Substitutions in a minibinder against a Vibrionaceae phosphatase

The target is a phosphatase from Vibrionaceae, or possibly one domain of it.

Target sequence: MTTLSFKGLLFDLDGTLVDSIPAVTRAWSRWGESKGLEPSYVMSRIHGRPAIESIAELLNASVDTPEVQAEFDYLERYEATHTEGTTALPGAVELLNSLNELGIPWAIVTSGTLPVATARMKAANLPQPKILVTPELLSQGKPHPEPYLRGAKELNLNPEECICFEDAVAGLNSGIAAGCQSIAVLSHSSRSELPDADGYIFKPSDIQIEKTEHGFTLTL

Starting binder sequence: GKYRLWIFDKATHDLAWRDLDDPDDFTLDDLPPGFDIDTSIAVIVPEDDPNEPIRKISIRELLESR

Computed backbone of the complex, before any changes:
Amino acid sequence: MTTLSFKGLLFDLDGTLVDSIPAVTRAWSRWGESKGLEPSYVMSRIHGRPAIESIAELLNASVDTPEVQAEFDYLERYEATHTEGTTALPGAVELLNSLNELGIPWAIVTSGTLPVATARMKAANLPQPKILVTPELLSQGKPHPEPYLRGAKELNLNPEECICFEDAVAGLNSGIAAGCQSIAVLSHSSRSELPDADGYIFKPSDIQIEKTEHGFTLTL
Amino acid sequence: GKYRLWIFDKATHDLAWRDLDDPDDFTLDDLPPGFDIDTSIAVIVPEDDPNEPIRKISIRELLESR
């Protein structure tokens, strides 16, 4: 039994609060085939990363090139309008509703762009976050600490007072580098495939939250 | 509100939100301090109808569509 004290929570979106694998697979496999790339090759290089960086890598080009920007714009539009199969992970909606009821500060910190992230949150019927950190707000994405530093800042908390929830290597490294406590969500990766974290769950329903005299505790 | 309107300024990287019953009720007074109508966009998210599409539109266009 692991118990962590905290004042705020920072959640990755895809693979942490929502299962978007069908939508991501559909969009990126379709795009990859149009470029002569095998779906498995594409899928192995995109998870937890900003889309524009993945596209640049897959096209062997700079993020600054017109071609990369055009493909990014196309994929963003496609993903924002094709969310079939996206669902909340078990317990995600209930957890977020309970955070709102308890007055616990929380944010979503995602590598998905604003239109794509909001489309997926809507498809999964997630409570709307008051704080949403997307790549548009940032100079550097995961694994750089900036996304989680920004999340903590927007909650008016020190990173050490926050717990980040992540399912991907890049995201865990980002939150750990920011100084957050970390919980790995083993939704599609095993524990041995991820950096060491302070705790491990399979889904949001695996945690319990209690108010204490000095803040909150999370037990998993 | 029936809609969550996310406001993002591409020049400053500032992000804000508000709830509205009707996006057409958005006025210049609804734009938070520091946001510029020519560099800001709105992402309009229907909260009550999962079948109503999300819209992305510049703040200038939103104000002028009234």

All structures and binding outcomes here come from prediction, with nothing measured.

1. What happens when binder isoleucine 54 is changed to tyrosine? The variant is inferior to the starting design by the score. From a loop, Ile54 rests against the target's helical residues Thr118, Ala119 and Lys122. The tyrosine variant cannot be placed reliably, perhaps because its larger ring fits this surface poorly.

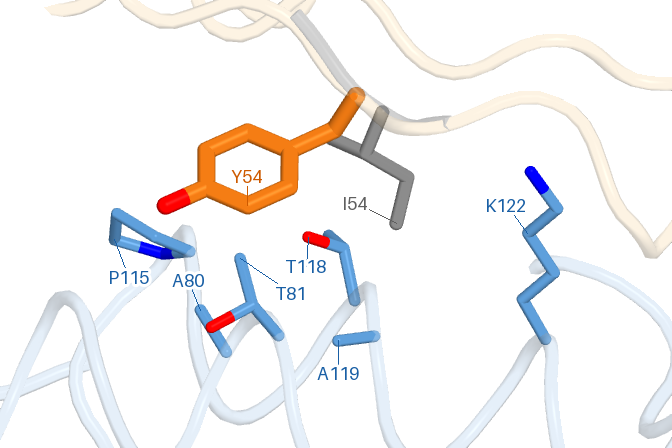
Isoleucine 54 to tyrosine, with the old side chain gray, the new one orange, and target residues including Thr118, Ala119 and Lys122 blue. Throughout, dashed lines are the polar contacts of just the one model drawn; only those that persist from model to model count as bonds in the text.

2. How does arginine 4 to valine fare? By the score, it is inferior to the start. Binder Arg4 lies against target Gln128 and hydrogen-bonds to the backbone of target Pro129. Valine has neither that reach nor a side-chain donor, which may explain why no dependable complex emerges.

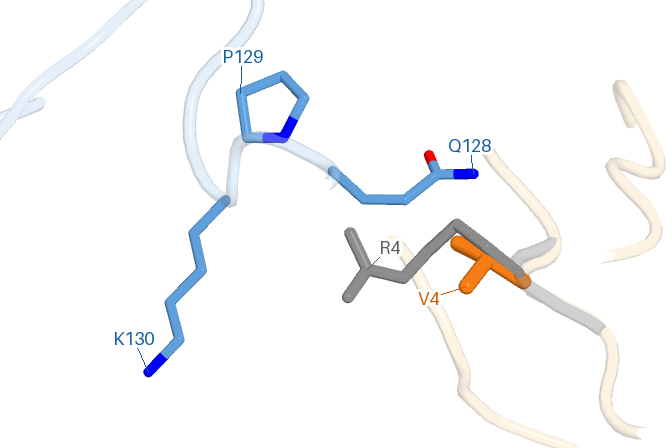
Arginine 4 to valine, overlaid on the earlier pose, near target Gln128 and Pro129.

3. What comes of changing tryptophan 6 to histidine? The result is far inferior by the score. Trp6, on the binder's first strand, covers target Pro129 and Leu132. Histidine is smaller and more polar, probably a poor match for this nonpolar patch, and the binder's placement becomes uncertain.

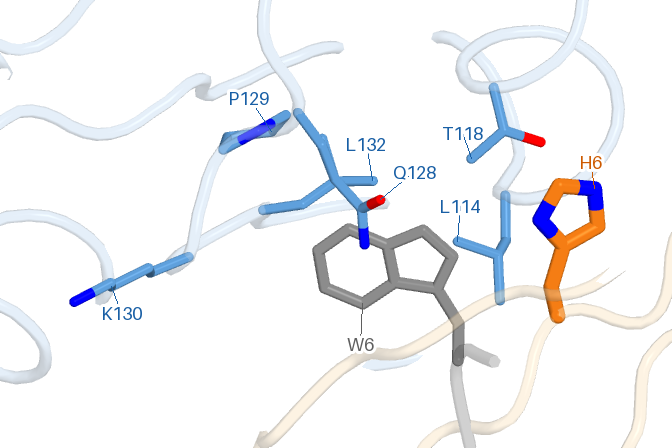
Tryptophan 6 to histidine, near target Pro129 and Leu132.

4. Where does proline 46 to aspartate leave the design? It is inferior by the score. Binder Pro46 touches target Lys122. Although aspartate could in principle pair with lysine, no trustworthy arrangement is predicted, so proline's shape or rigidity may matter more than an opposite charge.

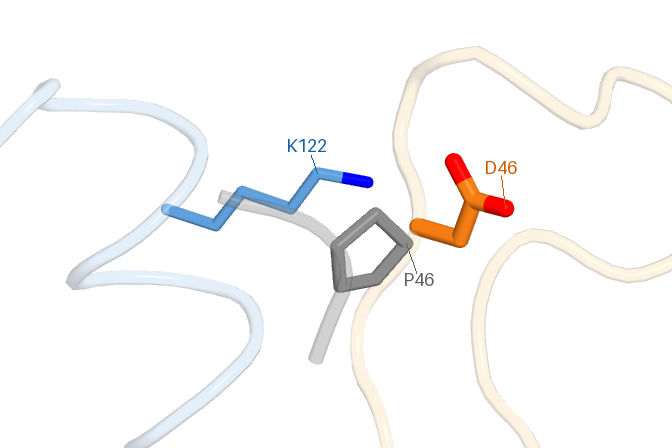
Proline 46 to aspartate, overlaid on the earlier pose, beside target Lys122.

5. What is the effect of tryptophan 6 to phenylalanine? This substitution is inferior to the start by the score, and its contacts are unresolved. Phenylalanine keeps an aromatic ring, so the two trials here suggest that target Pro129 and Leu132 suit the broader face of tryptophan.

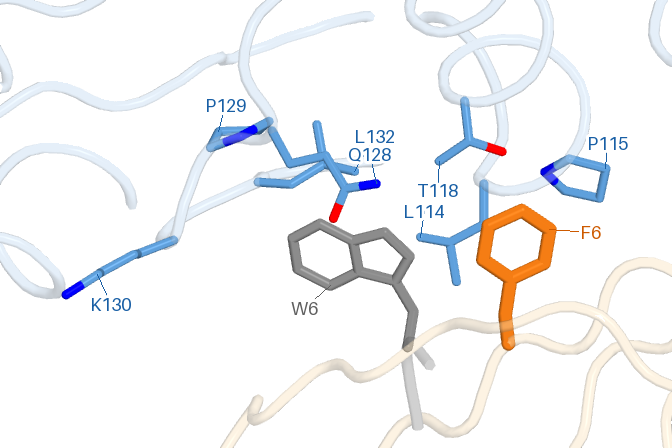
Tryptophan 6 to phenylalanine, near target Leu114, Pro129 and Leu132.

6. How do valine 45 to leucine and glutamate 52 to alanine perform together? The pair is inferior by the score. Binder Val45 meets target Thr118, while the backbone of binder Glu52 hydrogen-bonds to target Lys122. The variant has no well-defined position on the target, and neither substitution can be blamed alone.

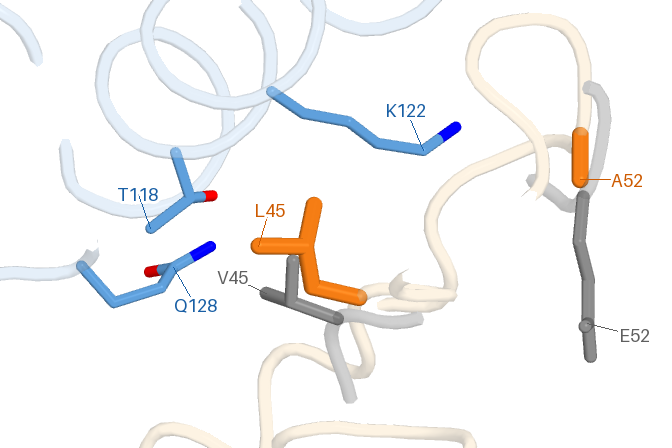
Valine 45 to leucine and glutamate 52 to alanine, near target Thr118 and Lys122.

7. What about arginine 4 to methionine with proline 46 to valine? By the score, this combination is inferior, and the model cannot settle on a complex. Methionine cannot make arginine's hydrogen bond to target Pro129, and valine replaces the ring that meets target Lys122. Either loss could be responsible.

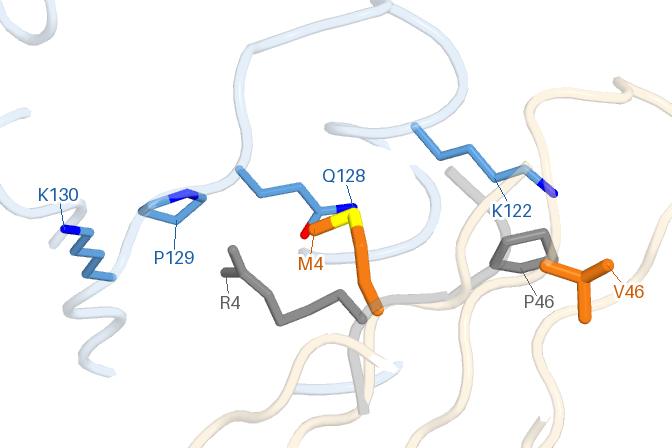
Arginine 4 to methionine and proline 46 to valine, overlaid on the earlier pose, near target Lys122, Gln128 and Pro129.

8. What follows from valine 43 to alanine? The design becomes far inferior by the score. Val43, on the binder's third strand, makes a hydrophobic contact with target Leu114. Alanine may be too short to maintain it, though the predicted structure is too uncertain to confirm this.

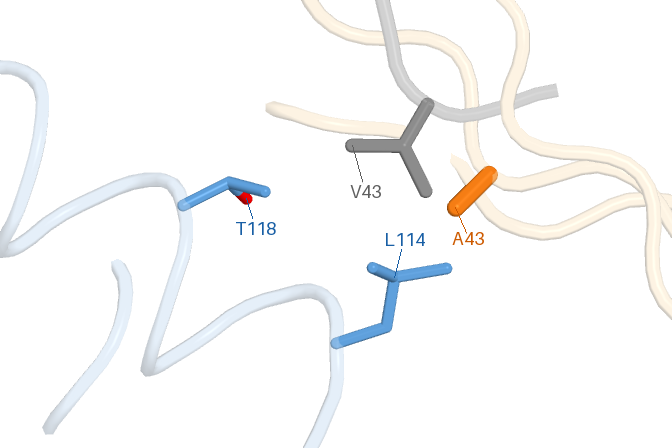
Valine 43 to alanine, near target Leu114 and Thr118.

9. How does histidine 13 to tryptophan compare with the start? It proves inferior by the score. His13, on the binder's second strand, sits against target Leu137. The variant finds no convincing fit, possibly because the double ring needs more room.

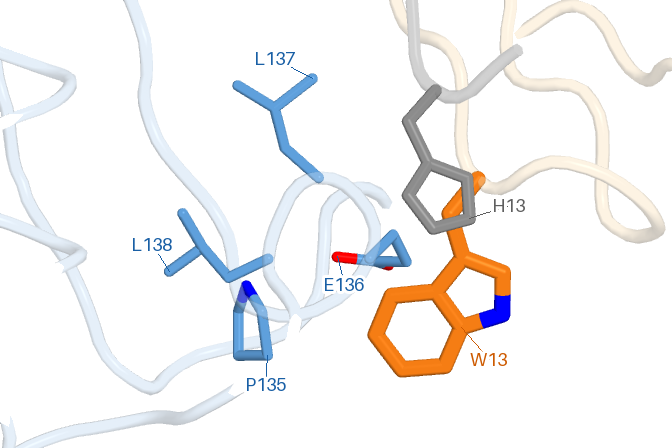
Histidine 13 to tryptophan, near target Glu136 and Leu137.

10. What does arginine 4 to proline do? It gives an inferior design by the score, with no reliable contacts to inspect. Like valine and methionine, proline cannot donate a hydrogen bond to the backbone of target Pro129, and it may also distort the binder's strand.

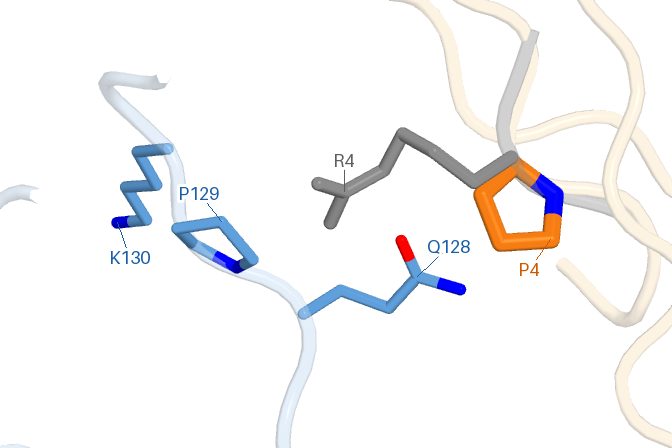
Arginine 4 to proline, overlaid on the earlier pose, near target Gln128 and Pro129.

11. How does histidine 13 to phenylalanine turn out? By the score it is far inferior, and its position beside target Leu137 is left in doubt. Phenylalanine is smaller than tryptophan, so bulk alone seems an unlikely explanation. Histidine's polar ring nitrogens may matter too.

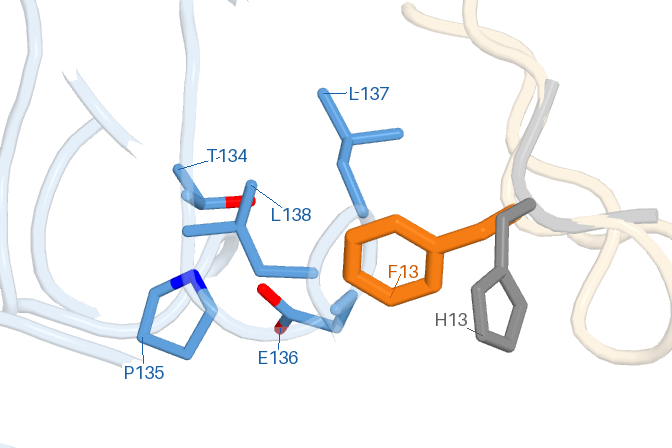
Histidine 13 to phenylalanine, overlaid on the earlier pose, near target Glu136 and Leu137.

12. What results from tryptophan 17 to lysine plus aspartate 49 to tyrosine? Together they are far inferior by the score, so the start remains the best design so far. Binder Trp17 leans on target Lys130 and hydrogen-bonds to its backbone, while the backbone of binder Asp49 bonds to target Lys122. The new lysine might repel target Lys130, but with two substitutions and an uncertain structure, the cause stays open.

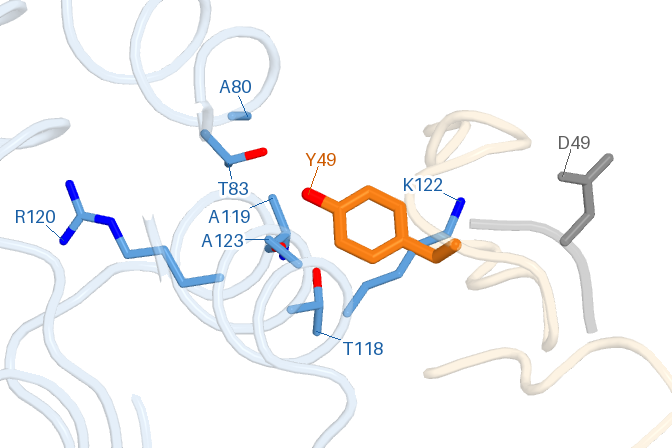
Aspartate 49 to tyrosine, overlaid on the earlier pose, near target Ala119, Lys122 and Ala123.

13. What is the outcome of tryptophan 17 to phenylalanine? It is far superior by the score and becomes the best design so far. Binder Phe17 still lies against target Lys130 but gives up the hydrogen bond. Elsewhere, binder Trp6 gains a hydrogen bond to target Gln128, binder Asp14 a salt bridge with target Arg150, and binder Leu15 a contact with target Leu114, while binder Lys56 leaves target Pro115. The smaller ring may let the strands settle more favorably on the target.

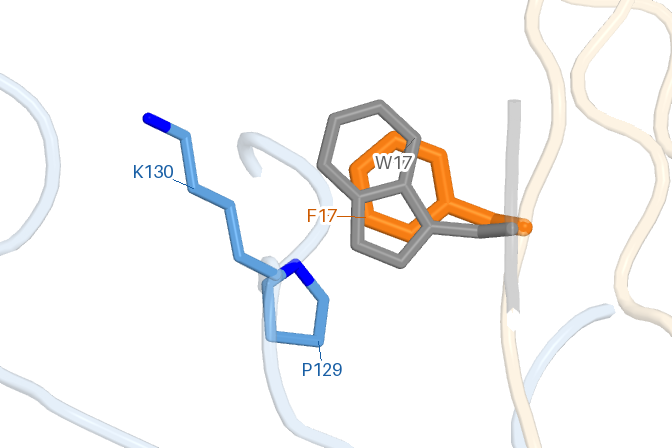
Tryptophan 17 to phenylalanine, near target Pro129 and Lys130.

14. With Phe17 in place, how does valine 43 to isoleucine fare? By the score, it is inferior to the best design so far and is dropped. Both side chains touch target Leu114 and Pro115, but binder Ile54 loses contact with target Ala80. Taken with the alanine trial, this suggests a site sized for valine.

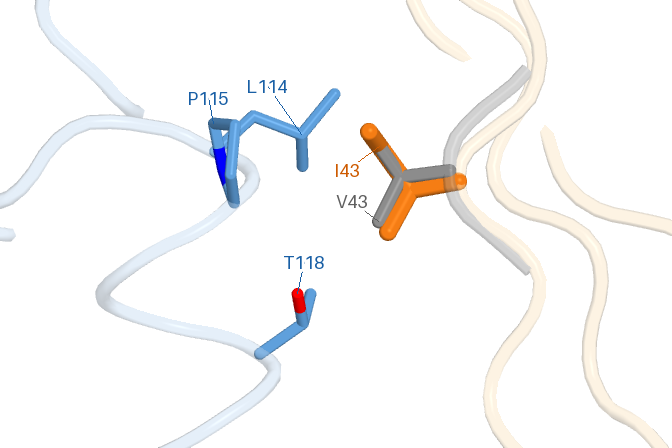
Valine 43 to isoleucine, near target Leu114 and Pro115.

15. What happens with threonine 12 to isoleucine? The variant is superior by the score and is carried forward. Neither residue at this binder loop position touches the target consistently. Binder Asp14 comes near the like-charged target Glu154, and binder Ile54 parts from target Ala80, so the contacts do not explain the gain.

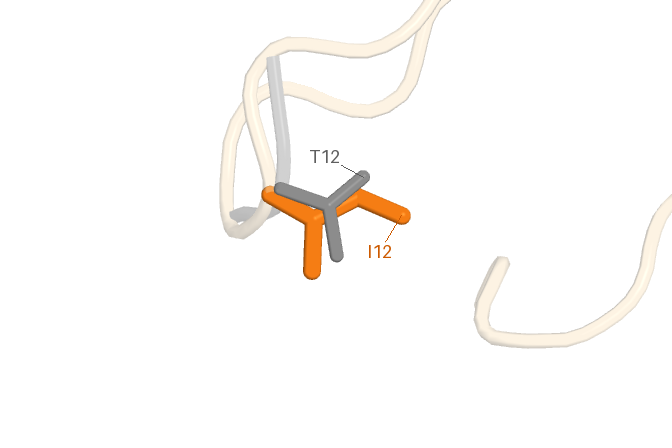
Threonine 12 to isoleucine, with no target residue close enough to draw.

16. What comes of leucine 15 to tryptophan? It is far inferior by the score, and leucine stays. Binder Leu15 nestles among target Leu114, Leu132 and Leu137. Tryptophan keeps those partners, adds target Glu136 and hydrogen-bonds to the backbone of target Leu132, but the binder sits differently. The large ring probably makes its extra contacts at the expense of the overall fit.

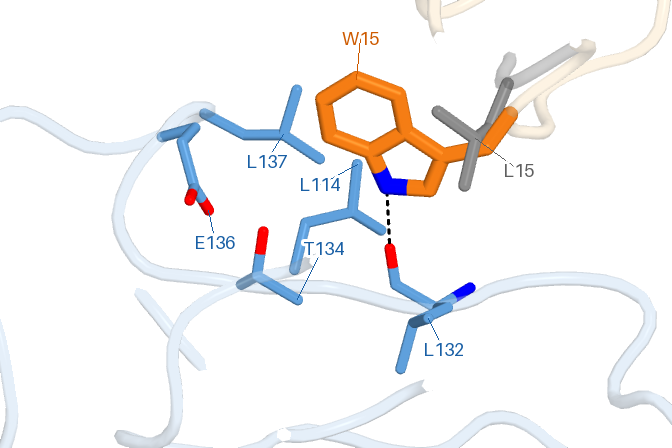
Leucine 15 to tryptophan, with the old binder overlaid on the new pose, near target Leu114, Leu132 and Leu137.

17. How do glutamate 47 to leucine and glutamate 64 to aspartate perform together? By the score the pair is superior, and both are kept. Binder Glu47 hydrogen-bonds to target Gln128, whereas Leu47 rests against it, and binder Trp6 loses its own bond to that glutamine. Position 64, in the binder's helix, has no lasting target contact before or after. The new packing is a plausible cause, but no trial separates the substitutions.

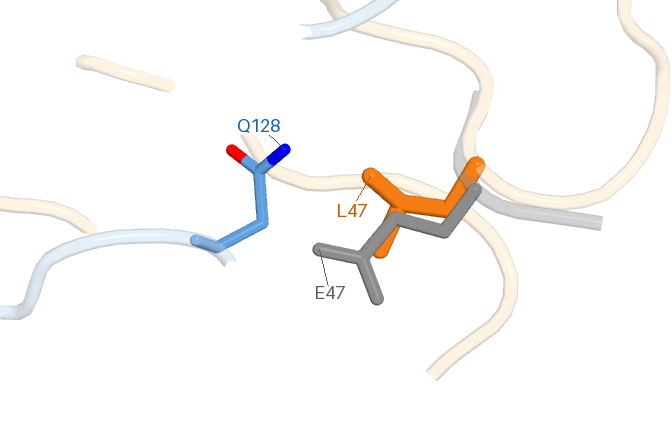
Glutamate 47 to leucine, beside target Gln128.

18. What is the effect of proline 50 to tryptophan with isoleucine 54 to tyrosine? The variant is far inferior by the score, so neither is kept. The backbone of binder Pro50 hydrogen-bonds to target Lys122, whereas Trp50 lies against target Lys122 and Ala123, and binder Pro46 loses its packing against that lysine. Binder Tyr54 keeps target Ala80 and Pro115 but trades Ala119 for Thr81. Either large ring may unsettle the loop.

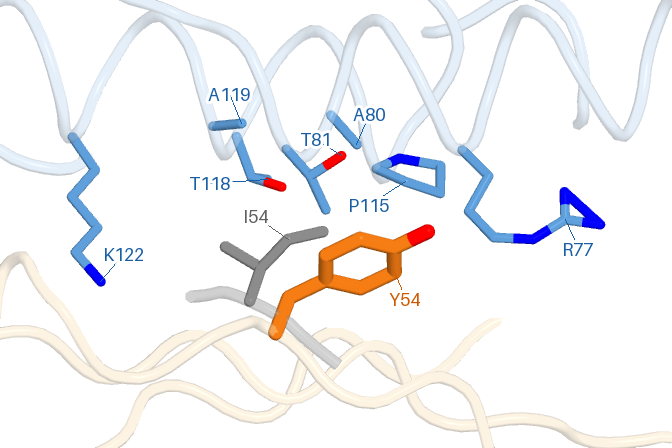
Isoleucine 54 to tyrosine, near target Ala80, Thr81, Pro115 and Ala119.

The best design overall comes from trial 17 and carries threonine 12 to isoleucine, tryptophan 17 to phenylalanine, glutamate 47 to leucine and glutamate 64 to aspartate. It is far superior to the start by the score, and its interface is predicted with confidence.

Final binder sequence: GKYRLWIFDKAIHDLAFRDLDDPDDFTLDDLPPGFDIDTSIAVIVPLDDPNEPIRKISIRELLDSR

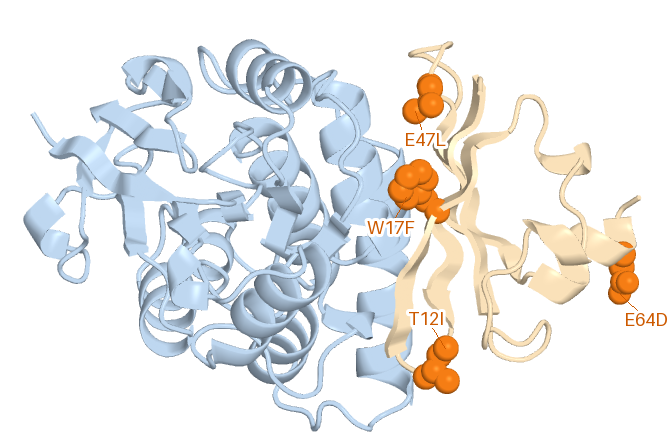
The final complex, with the target pale blue, the binder pale orange and the side chains that differ from the start as orange spheres.

The predictions favor closely fitted nonpolar side chains over target Leu114, Pro115, Pro129, Leu132 and Leu137. The binder supplies a broad Trp6, a medium-sized Leu15 and a compact Val43, with the untested Phe8 alongside. Against target Lys130, phenylalanine at binder position 17 is strongly preferred to tryptophan, despite the lost hydrogen bond.

Around this patch, they favor keeping binder Arg4 and His13, which in the final model hydrogen-bond to the backbones of target Pro129 and Glu136, respectively. The backbones of binder Pro46, Asp49, Pro50 and Glu52 hold target Lys122, with the binder's aliphatic Val45 and Ile54 nearby. Salt bridges join binder Asp14 to target Arg150 and binder Lys56 to target Glu76, though neither is tested directly. Binder Ile12 is favored for unclear reasons, and Leu47 and Asp64 are supported only as a pair.

The predictions argue against shrinking binder positions 6 or 43, enlarging 13, 15, 43 or 54, and replacing Arg4 or Pro46 with the residues tried. On this surface, a side chain's fit appears to count for more than the extra contacts it can make.